Mutating a minibinder against rubrerythrin

The binder covers a mostly helical surface of rubrerythrin from Frankiaceae, where aromatic side chains lie among arginines, glutamates and smaller residues, with a loop along one edge. It is a 65-residue minibinder made of two helices joined by a loop.

Target sequence: MDEQDFRAAARDLSRLDHLDVPELEVVYKLERTSGFFYFQLADSLRNEEAAELLRRNGRGEWGHASRMQQALTIKLGCPYEPSADLEGGYPLGPPPPVDAALLAAIARGERAGDADYQRWAGTEPDPNVARLLRINGREDSQHADRVARVSALLDADM

Starting binder sequence: MSEEIEKLAEEYEKLEKEFQEAVNSGNPMSEEEFEEIFNKYKKLGRKIALIYIKIRKEEDEEEEE

Predicted starting complex, target first:
Amino acid sequence: MDEQDFRAAARDLSRLDHLDVPELEVVYKLERTSGFFYFQLADSLRNEEAAELLRRNGRGEWGHASRMQQALTIKLGCPYEPSADLEGGYPLGPPPPVDAALLAAIARGERAGDADYQRWAGTEPDPNVARLLRINGREDSQHADRVARVSALLDADM
Amino acid sequence: MSEEIEKLAEEYEKLEKEFQEAVNSGNPMSEEEFEEIFNKYKKLGRKIALIYIKIRKEEDEEEEE
Repeated sequence: MDEQDFRAAARDLSRLDHLDVPELEVVYKLERTSGFFYFQLADSLRNEEAAELLRRNGRGEWGHASRMQQALTIKLGCPYEPSADLEGGYPLGPPPPVDAALLAAIARGERAGDADYQRWAGTEPDPNVARLLRINGREDSQHADRVARVSALLDADM
Repeated sequence: MSEEIEKLAEEYEKLEKEFQEAVNSGNPMSEEEFEEIFNKYKKLGRKIALIYIKIRKEEDEEEEE
């Protein structure tokens, strides 16, 4: 079931300047996936301080999903409940080894996510939806900083 | 009406900041604590979005008058 590869979905969204309802649903699913991924990586670590930093990022990504539910409610003009498929995220394989290359790639992805959110907010006509997108973006850069801290902690354990 | 909108927006901003601080605190969080906070945040977010929609409806009706 790799047909719904979250990397392909993220690349497709990154090509867009504006998000409508279907794209916001994909963002919701991606944010759920990001949370699951962070929790999965954290569970694989023996360094508890590093694991907690990754769990903070995971919790934050589910906060991003909640803001996307808010955005979807606003754009639809009525209550919106994500489907079980969106809540479950995209499939994840087993956790990769948590090494410097992975952490660097994650940090780059988070900063790229910030840029994406700011770009999408710039074309969003509803000011509250735009605000939600900008908050998610700023938090992605904070996530990148925490990943750098994880990298430093794991280096010190060597 | 305008004051009600501002009050609701301020309440939401305060609660969102509280959520962000809880997520970023540095204190370990049990699975039970996380689930409780996350569910609270989802319910709050849904409530605010629905209130925003209601407020937008009232503003549109006032402009038509």

All structures and effects on binding described here come from computation, and none has been measured. Mutations are always in the binder, and each variant is built on and compared with the reference, the best design so far.

In the starting binder, Tyr41 rests on target Ser66 and hydrogen bonds to Arg67, while Tyr52 lies against target Ile74 and Asn128. What do Tyr41 to Ser and Tyr52 to Gln mean for target engagement?

Prediction: Probably stronger engagement, and this variant becomes the reference. Ser41 makes a backbone hydrogen bond with target Ser66, and Gln52 keeps the Asn128 contact. Binder Phe38 now reaches target Arg32, and binder Arg46 reaches target Pro79. Smaller side chains may let the second helix settle better, though neither mutation can be credited alone.

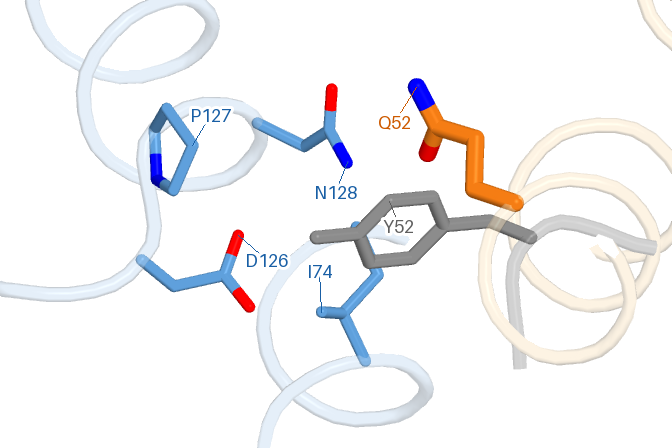
Tyr52 to Gln, with the old side chain gray, the new one orange, and target Ile74, Asp126, Pro127 and Asn128 blue. In every panel, a dashed line is a polar contact in that particular model; a bond that most other predictions lack is treated as absent in the text.

Val23, in the first helix, sits against target Gly63. Phe38, in the second, meets target Arg32, Trp62 and Ala65. If the reference acquires Val23 to Ile and Phe38 to Val, which way does binding move?

Prediction: Sharply downward, most likely. The model finds no reliable bound arrangement. Valine probably cannot fill the space left by the aromatic ring, although isoleucine may also contribute.

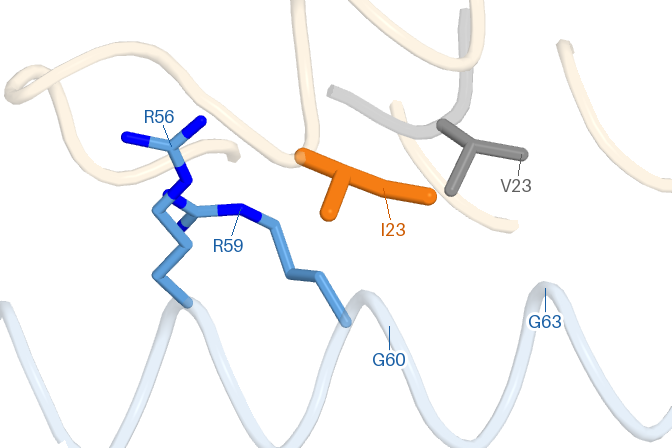
Val23 to Ile, overlaid on the reference pose, near target Arg59, Gly60 and Gly63.

Lys42, in the second helix, hydrogen bonds to target Tyr28, lies along Ser66 and Gln69, and forms a salt bridge with Glu87. Val23 touches target Gly63. Does a variant with Val23 to Gln and Lys42 to Arg gain or lose affinity?

Prediction: It loses modelled affinity. Gln23 still touches Gly63, Arg42 bonds with target Gln69 and Glu87, and binder Asn27 meets target Glu52. The bulkier arginine or the polar glutamine may fit less comfortably.

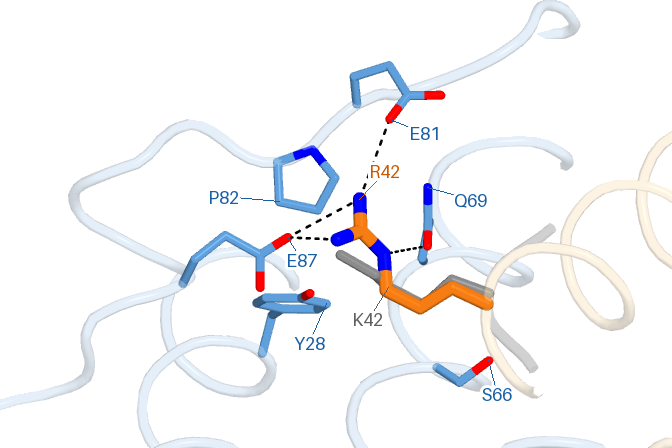
Lys42 to Arg among target Tyr28, Ser66, Gln69 and Glu87.

Glu31, in the second helix, has no lasting target contact, whereas Val23 rests on target Gly63. Where does a variant with Val23 to Pro and Glu31 to Asp stand relative to the reference?

Prediction: Behind it in computed binding. Pro23 touches target Arg59 instead, and Asp31 stays unengaged. Proline lacks a backbone amide hydrogen and may distort the end of the first helix.

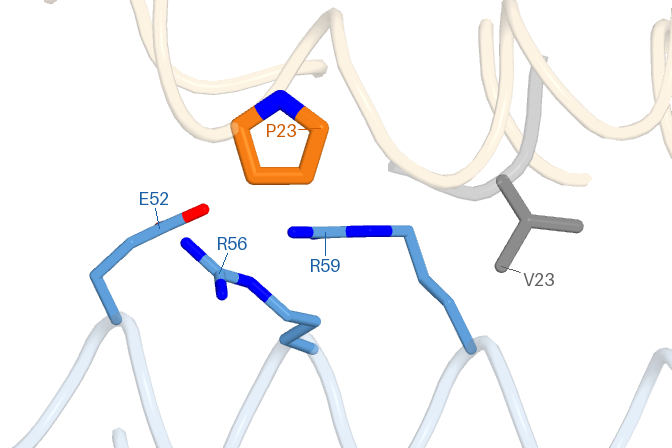
Val23 to Pro, with the old binder overlaid on the new pose, near target Glu52, Arg56 and Arg59.

The Phe38 ring nestles among target Arg32, Trp62 and Ala65. After Phe38 to Leu alone, does the binder bind more or less avidly?

Prediction: Far less avidly, it seems, with no dependable placement on the target. Leucine is also hydrophobic, so the site probably needs the size and flat face of a ring, which suit tryptophan and arginine neighbours.

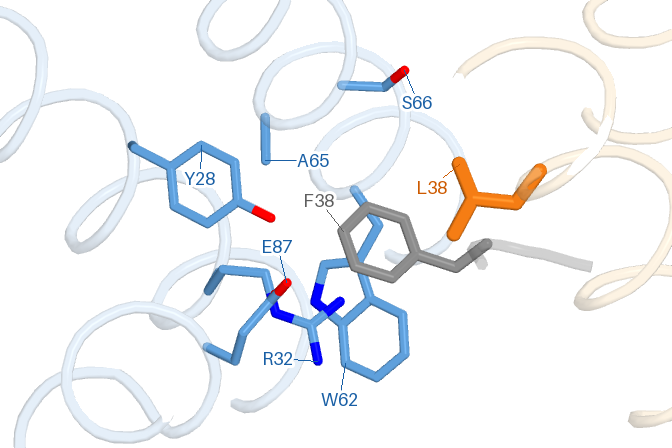
Phe38 to Leu beside target Tyr28, Arg32, Trp62 and Ala65.

Gln20, in the first helix, grazes target Arg67 and Glu139. Gln52, in the second, leans on target Asn128. What is the consequence of Gln20 to Arg and Gln52 to Asn?

Prediction: Probably weaker engagement. Arg20 finds no steady partner, and Asn52 only brushes target Ile74 and Asn128. Shorter reach at 52, or repulsion between Arg20 and target Arg67, could be responsible.

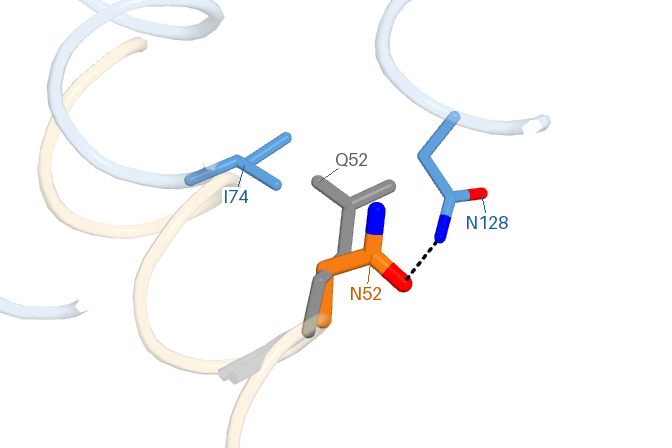
Gln52 to Asn beside target Ile74 and Asn128.

Ile53, late in the second helix, covers target Thr73, Ile74 and Gly77, while Glu31 has no regular partner. With Glu31 to Asp and Ile53 to Pro, in which direction would binding go?

Prediction: Steeply downward, most likely, and no convincing complex emerges. Proline plausibly disrupts the helix while removing a hydrophobic contact, though its effect is not separated from that of Asp31.

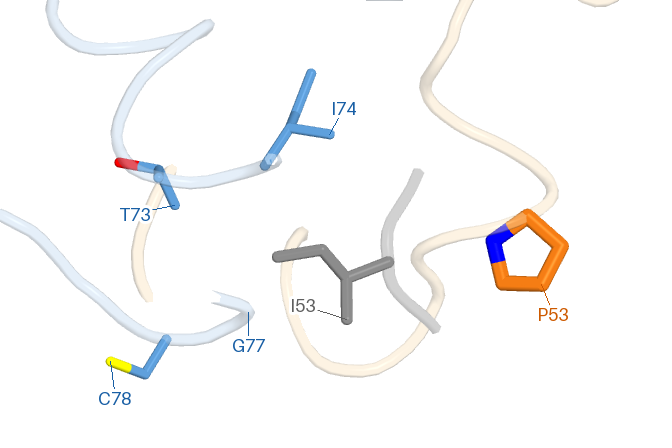
Ile53 to Pro, overlaid on the reference pose, near target Thr73, Ile74 and Gly77.

Lys42 reaches target Tyr28, Ser66, Gln69 and Glu87. Does the Lys42 to Ser variant gain or lose affinity?

Prediction: It gains a great deal of computed affinity and becomes the reference, keeping Ser41 and Gln52. Ser42 merely skims target Ser66 and Gln69. In the binder's loop, Gly26 gains a backbone hydrogen bond to target Arg59, Pro28 settles against that arginine, and Met29 meets target Arg55. Binder Arg46 and Leu50 release target Pro79 and Thr73, respectively. Removing the long lysine may allow a closer fit at the loop that outweighs the lost salt bridge.

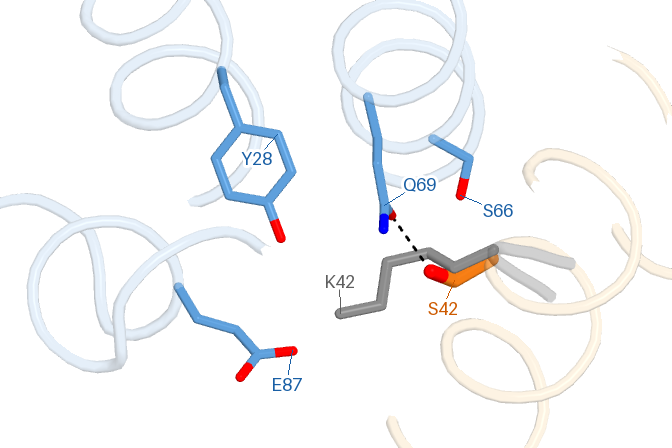
Lys42 to Ser among target Tyr28, Ser66, Gln69 and Glu87.

Met1, at the binder's tip, has no stable target contact, and Asn24, ending the first helix, lightly touches target Arg59. Where do Met1 to Leu and Asn24 to Glu place a variant against the reference?

Prediction: Far behind in expected binding. Leu1 remains unengaged, and Glu24 makes a backbone hydrogen bond with Arg59. These contacts do not explain the drop.

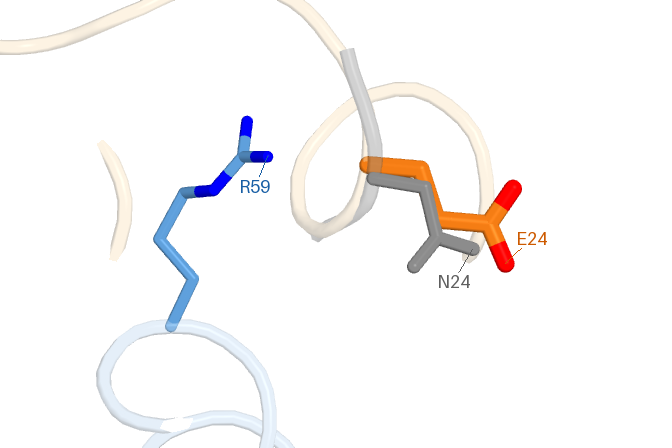
Asn24 to Glu beside target Arg59.

Ala49, in the second helix, tucks against target Gln70 and Thr73. After Ala49 to Ser, is the target bound more or less avidly?

Prediction: Much less avidly, it seems, and the binder's placement becomes uncertain. This snug spot may suit a methyl group better than a hydroxyl, which is costly to bury without a partner.

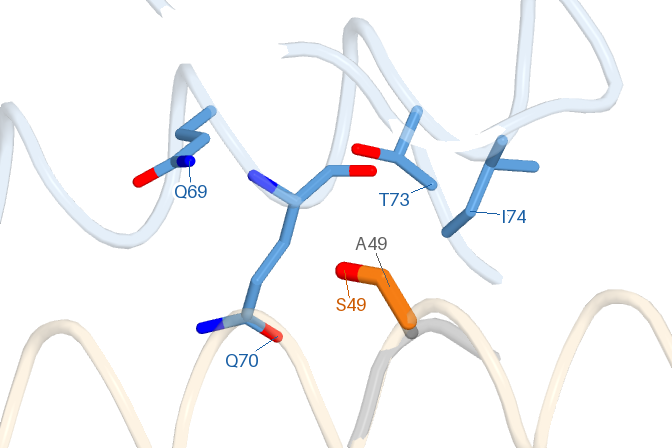
Ala49 to Ser near target Gln69, Gln70, Thr73 and Ile74.

Along the second helix, Lys40 has no persistent target contact, and Leu50 rests on Pro79 in the target's loop. How do Lys40 to Arg and Leu50 to Val affect engagement?

Prediction: Probably much weaker engagement. Neither new residue holds a target contact. Valine may be too short to reach Pro79 well, but Arg40 could share the blame.

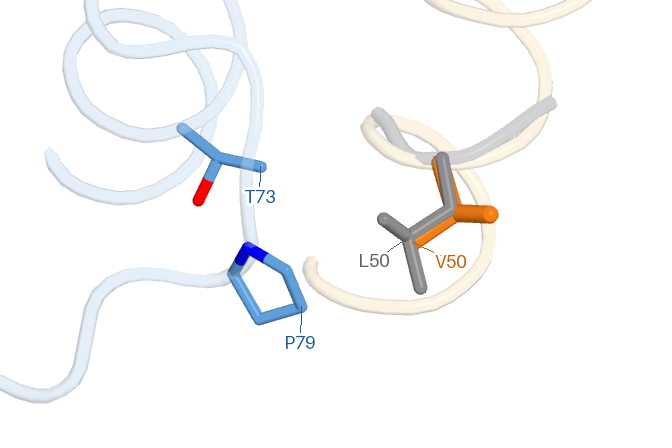
Leu50 to Val near target Thr73 and Pro79.

Asn24 only grazes target Arg59. If the reference acquires Asn24 to Glu by itself, which way does binding move?

Prediction: Far downward, most likely, with no trustworthy pose. The mutation is therefore harmful in the model without Leu1. A nearby arginine does not guarantee that an acid helps, and the cause remains unclear.

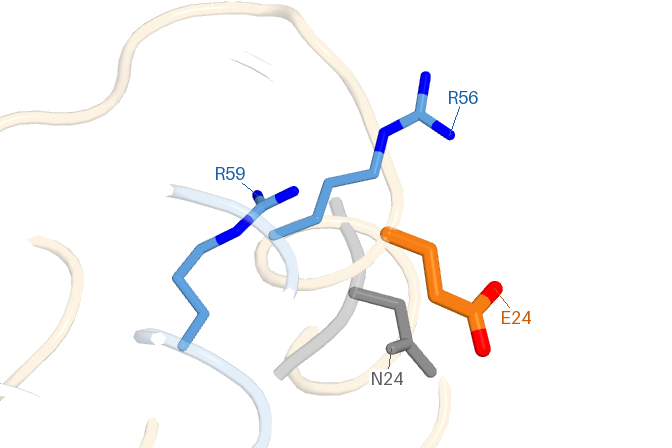
Asn24 to Glu, overlaid on the reference pose, near target Arg56 and Arg59.

Asn27, in the binder's loop, brushes target Glu52 and Arg59, while Ala49 meets target Gln70 and Thr73. Is affinity gained or lost with Asn27 to Ser and Ala49 to Ser?

Prediction: Much of the modelled affinity is lost. Ser27 disengages, Ser49 touches target Gln70, Thr73 and Ile74, and binder Ser42 hydrogen bonds to target Ser66. However, binder Gly26 and Pro28 leave target Arg59, and Phe38 leaves target Ala65. The looser loop may matter, and Ser49 is already unfavorable alone.

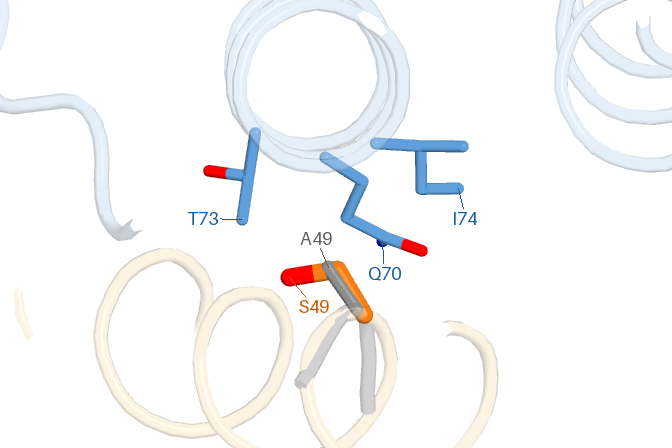
Ala49 to Ser against target Gln70, Thr73 and Ile74.

Phe38 now lies among target Tyr28, Arg32, Trp62, Ala65 and Ser66, and Gln52 touches target Asn128. Where does a variant with Phe38 to Leu and Gln52 to Tyr stand?

Prediction: Far behind the reference in computed binding. Leu38 retains only Trp62, while Tyr52 keeps Asn128. The binder shifts, bringing Leu50 onto target Thr73 but losing loop contacts with target Arg55 and Arg59. Given the result for Leu38 alone, the missing ring is the likelier cause.

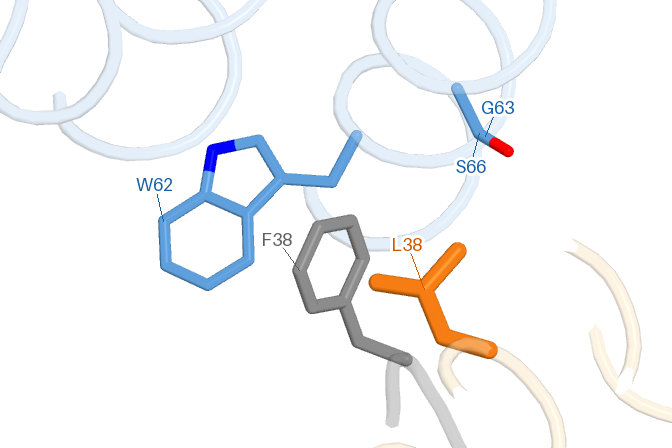
Phe38 to Leu, with the old binder overlaid on the new pose, near target Trp62, Gly63 and Ser66.

Leu50 leans on target Pro79. After Leu50 to Val alone, does the binder hold on more or less avidly?

Prediction: Less avidly, it seems. Val50 scarcely reaches Pro79, and target Ser66 gains a hydrogen bond with binder Ser42 while losing contact with binder Phe38. Leucine's extra length appears useful for reaching the target's loop.

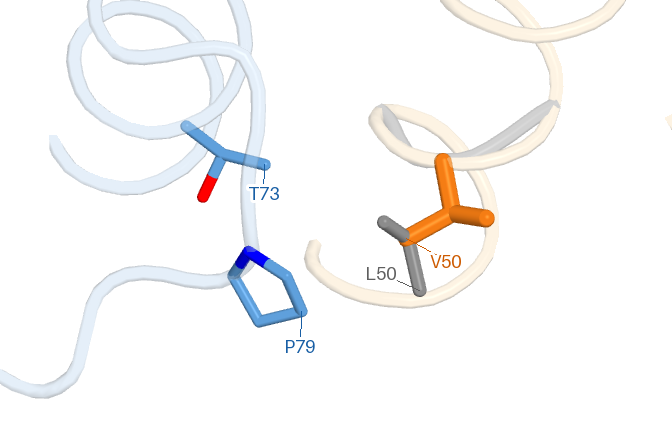
Leu50 to Val beside target Thr73 and Pro79.

Lys47, in the second helix, makes no sustained contact with the target. What does Lys47 to Ala do to engagement?

Prediction: Probably far weaker engagement. Ala47 is equally unengaged, yet binder Phe38 loses target Ala65 and Ser66. The effect may be indirect, since local contacts offer no explanation.

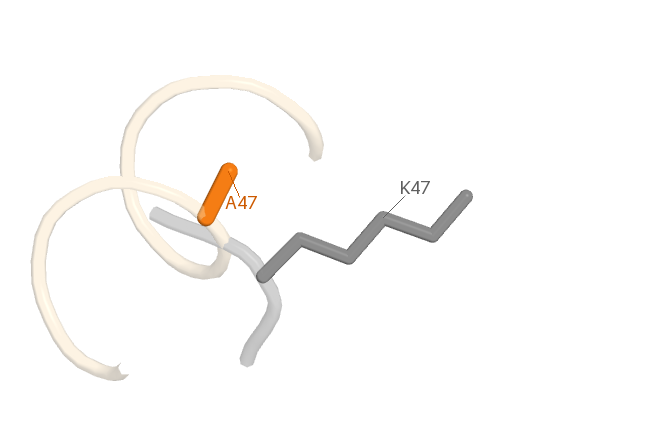
Lys47 to Ala, with no target residue near enough to draw.

The best design overall carries Tyr41 to Ser, Lys42 to Ser and Tyr52 to Gln. It is predicted to bind far better than the starting binder, and its interface is modelled with confidence.

Final binder sequence: MSEEIEKLAEEYEKLEKEFQEAVNSGNPMSEEEFEEIFNKSSKLGRKIALIQIKIRKEEDEEEEE

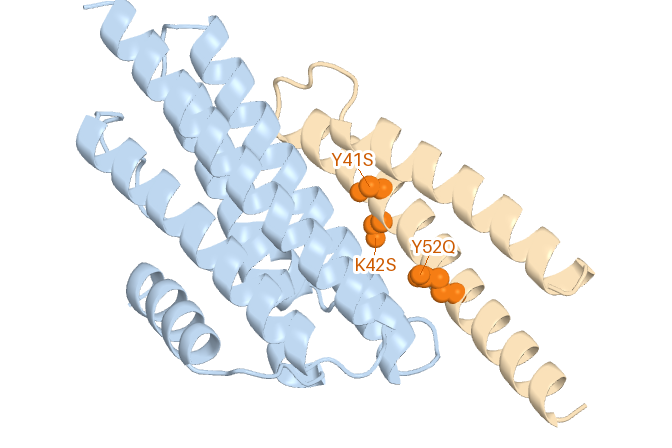
The final complex, with the target pale blue, the binder pale orange, and side chains that differ from the start as orange spheres.

The predictions favor an aromatic ring at binder position 38, joined by Phe34 around target Trp62. Further along that helix they favor a small nonpolar Ala49 against target Gln70 and Thr73, a full-length Leu50 for target Pro79, and probably a hydrophobic Ile53. Position 42 does best with a small serine, which accompanies the binder's loop settling onto target Arg55 and Arg59. Ser41 and Gln52 are supported as a pair. Binder Phe19 and Val23 add packing, binder Tyr12 hydrogen bonds to target Arg131, and binder Glu35 and Arg46 form salt bridges with target Arg32 and Glu81, though none of these is tested alone.

The predictions argue against a smaller aliphatic residue at 38, a long basic one at 42, serine at 49, valine at 50, glutamate at 24 and, less certainly, proline within either helix. They also favor keeping Lys47, even though it has no steady contact with the target.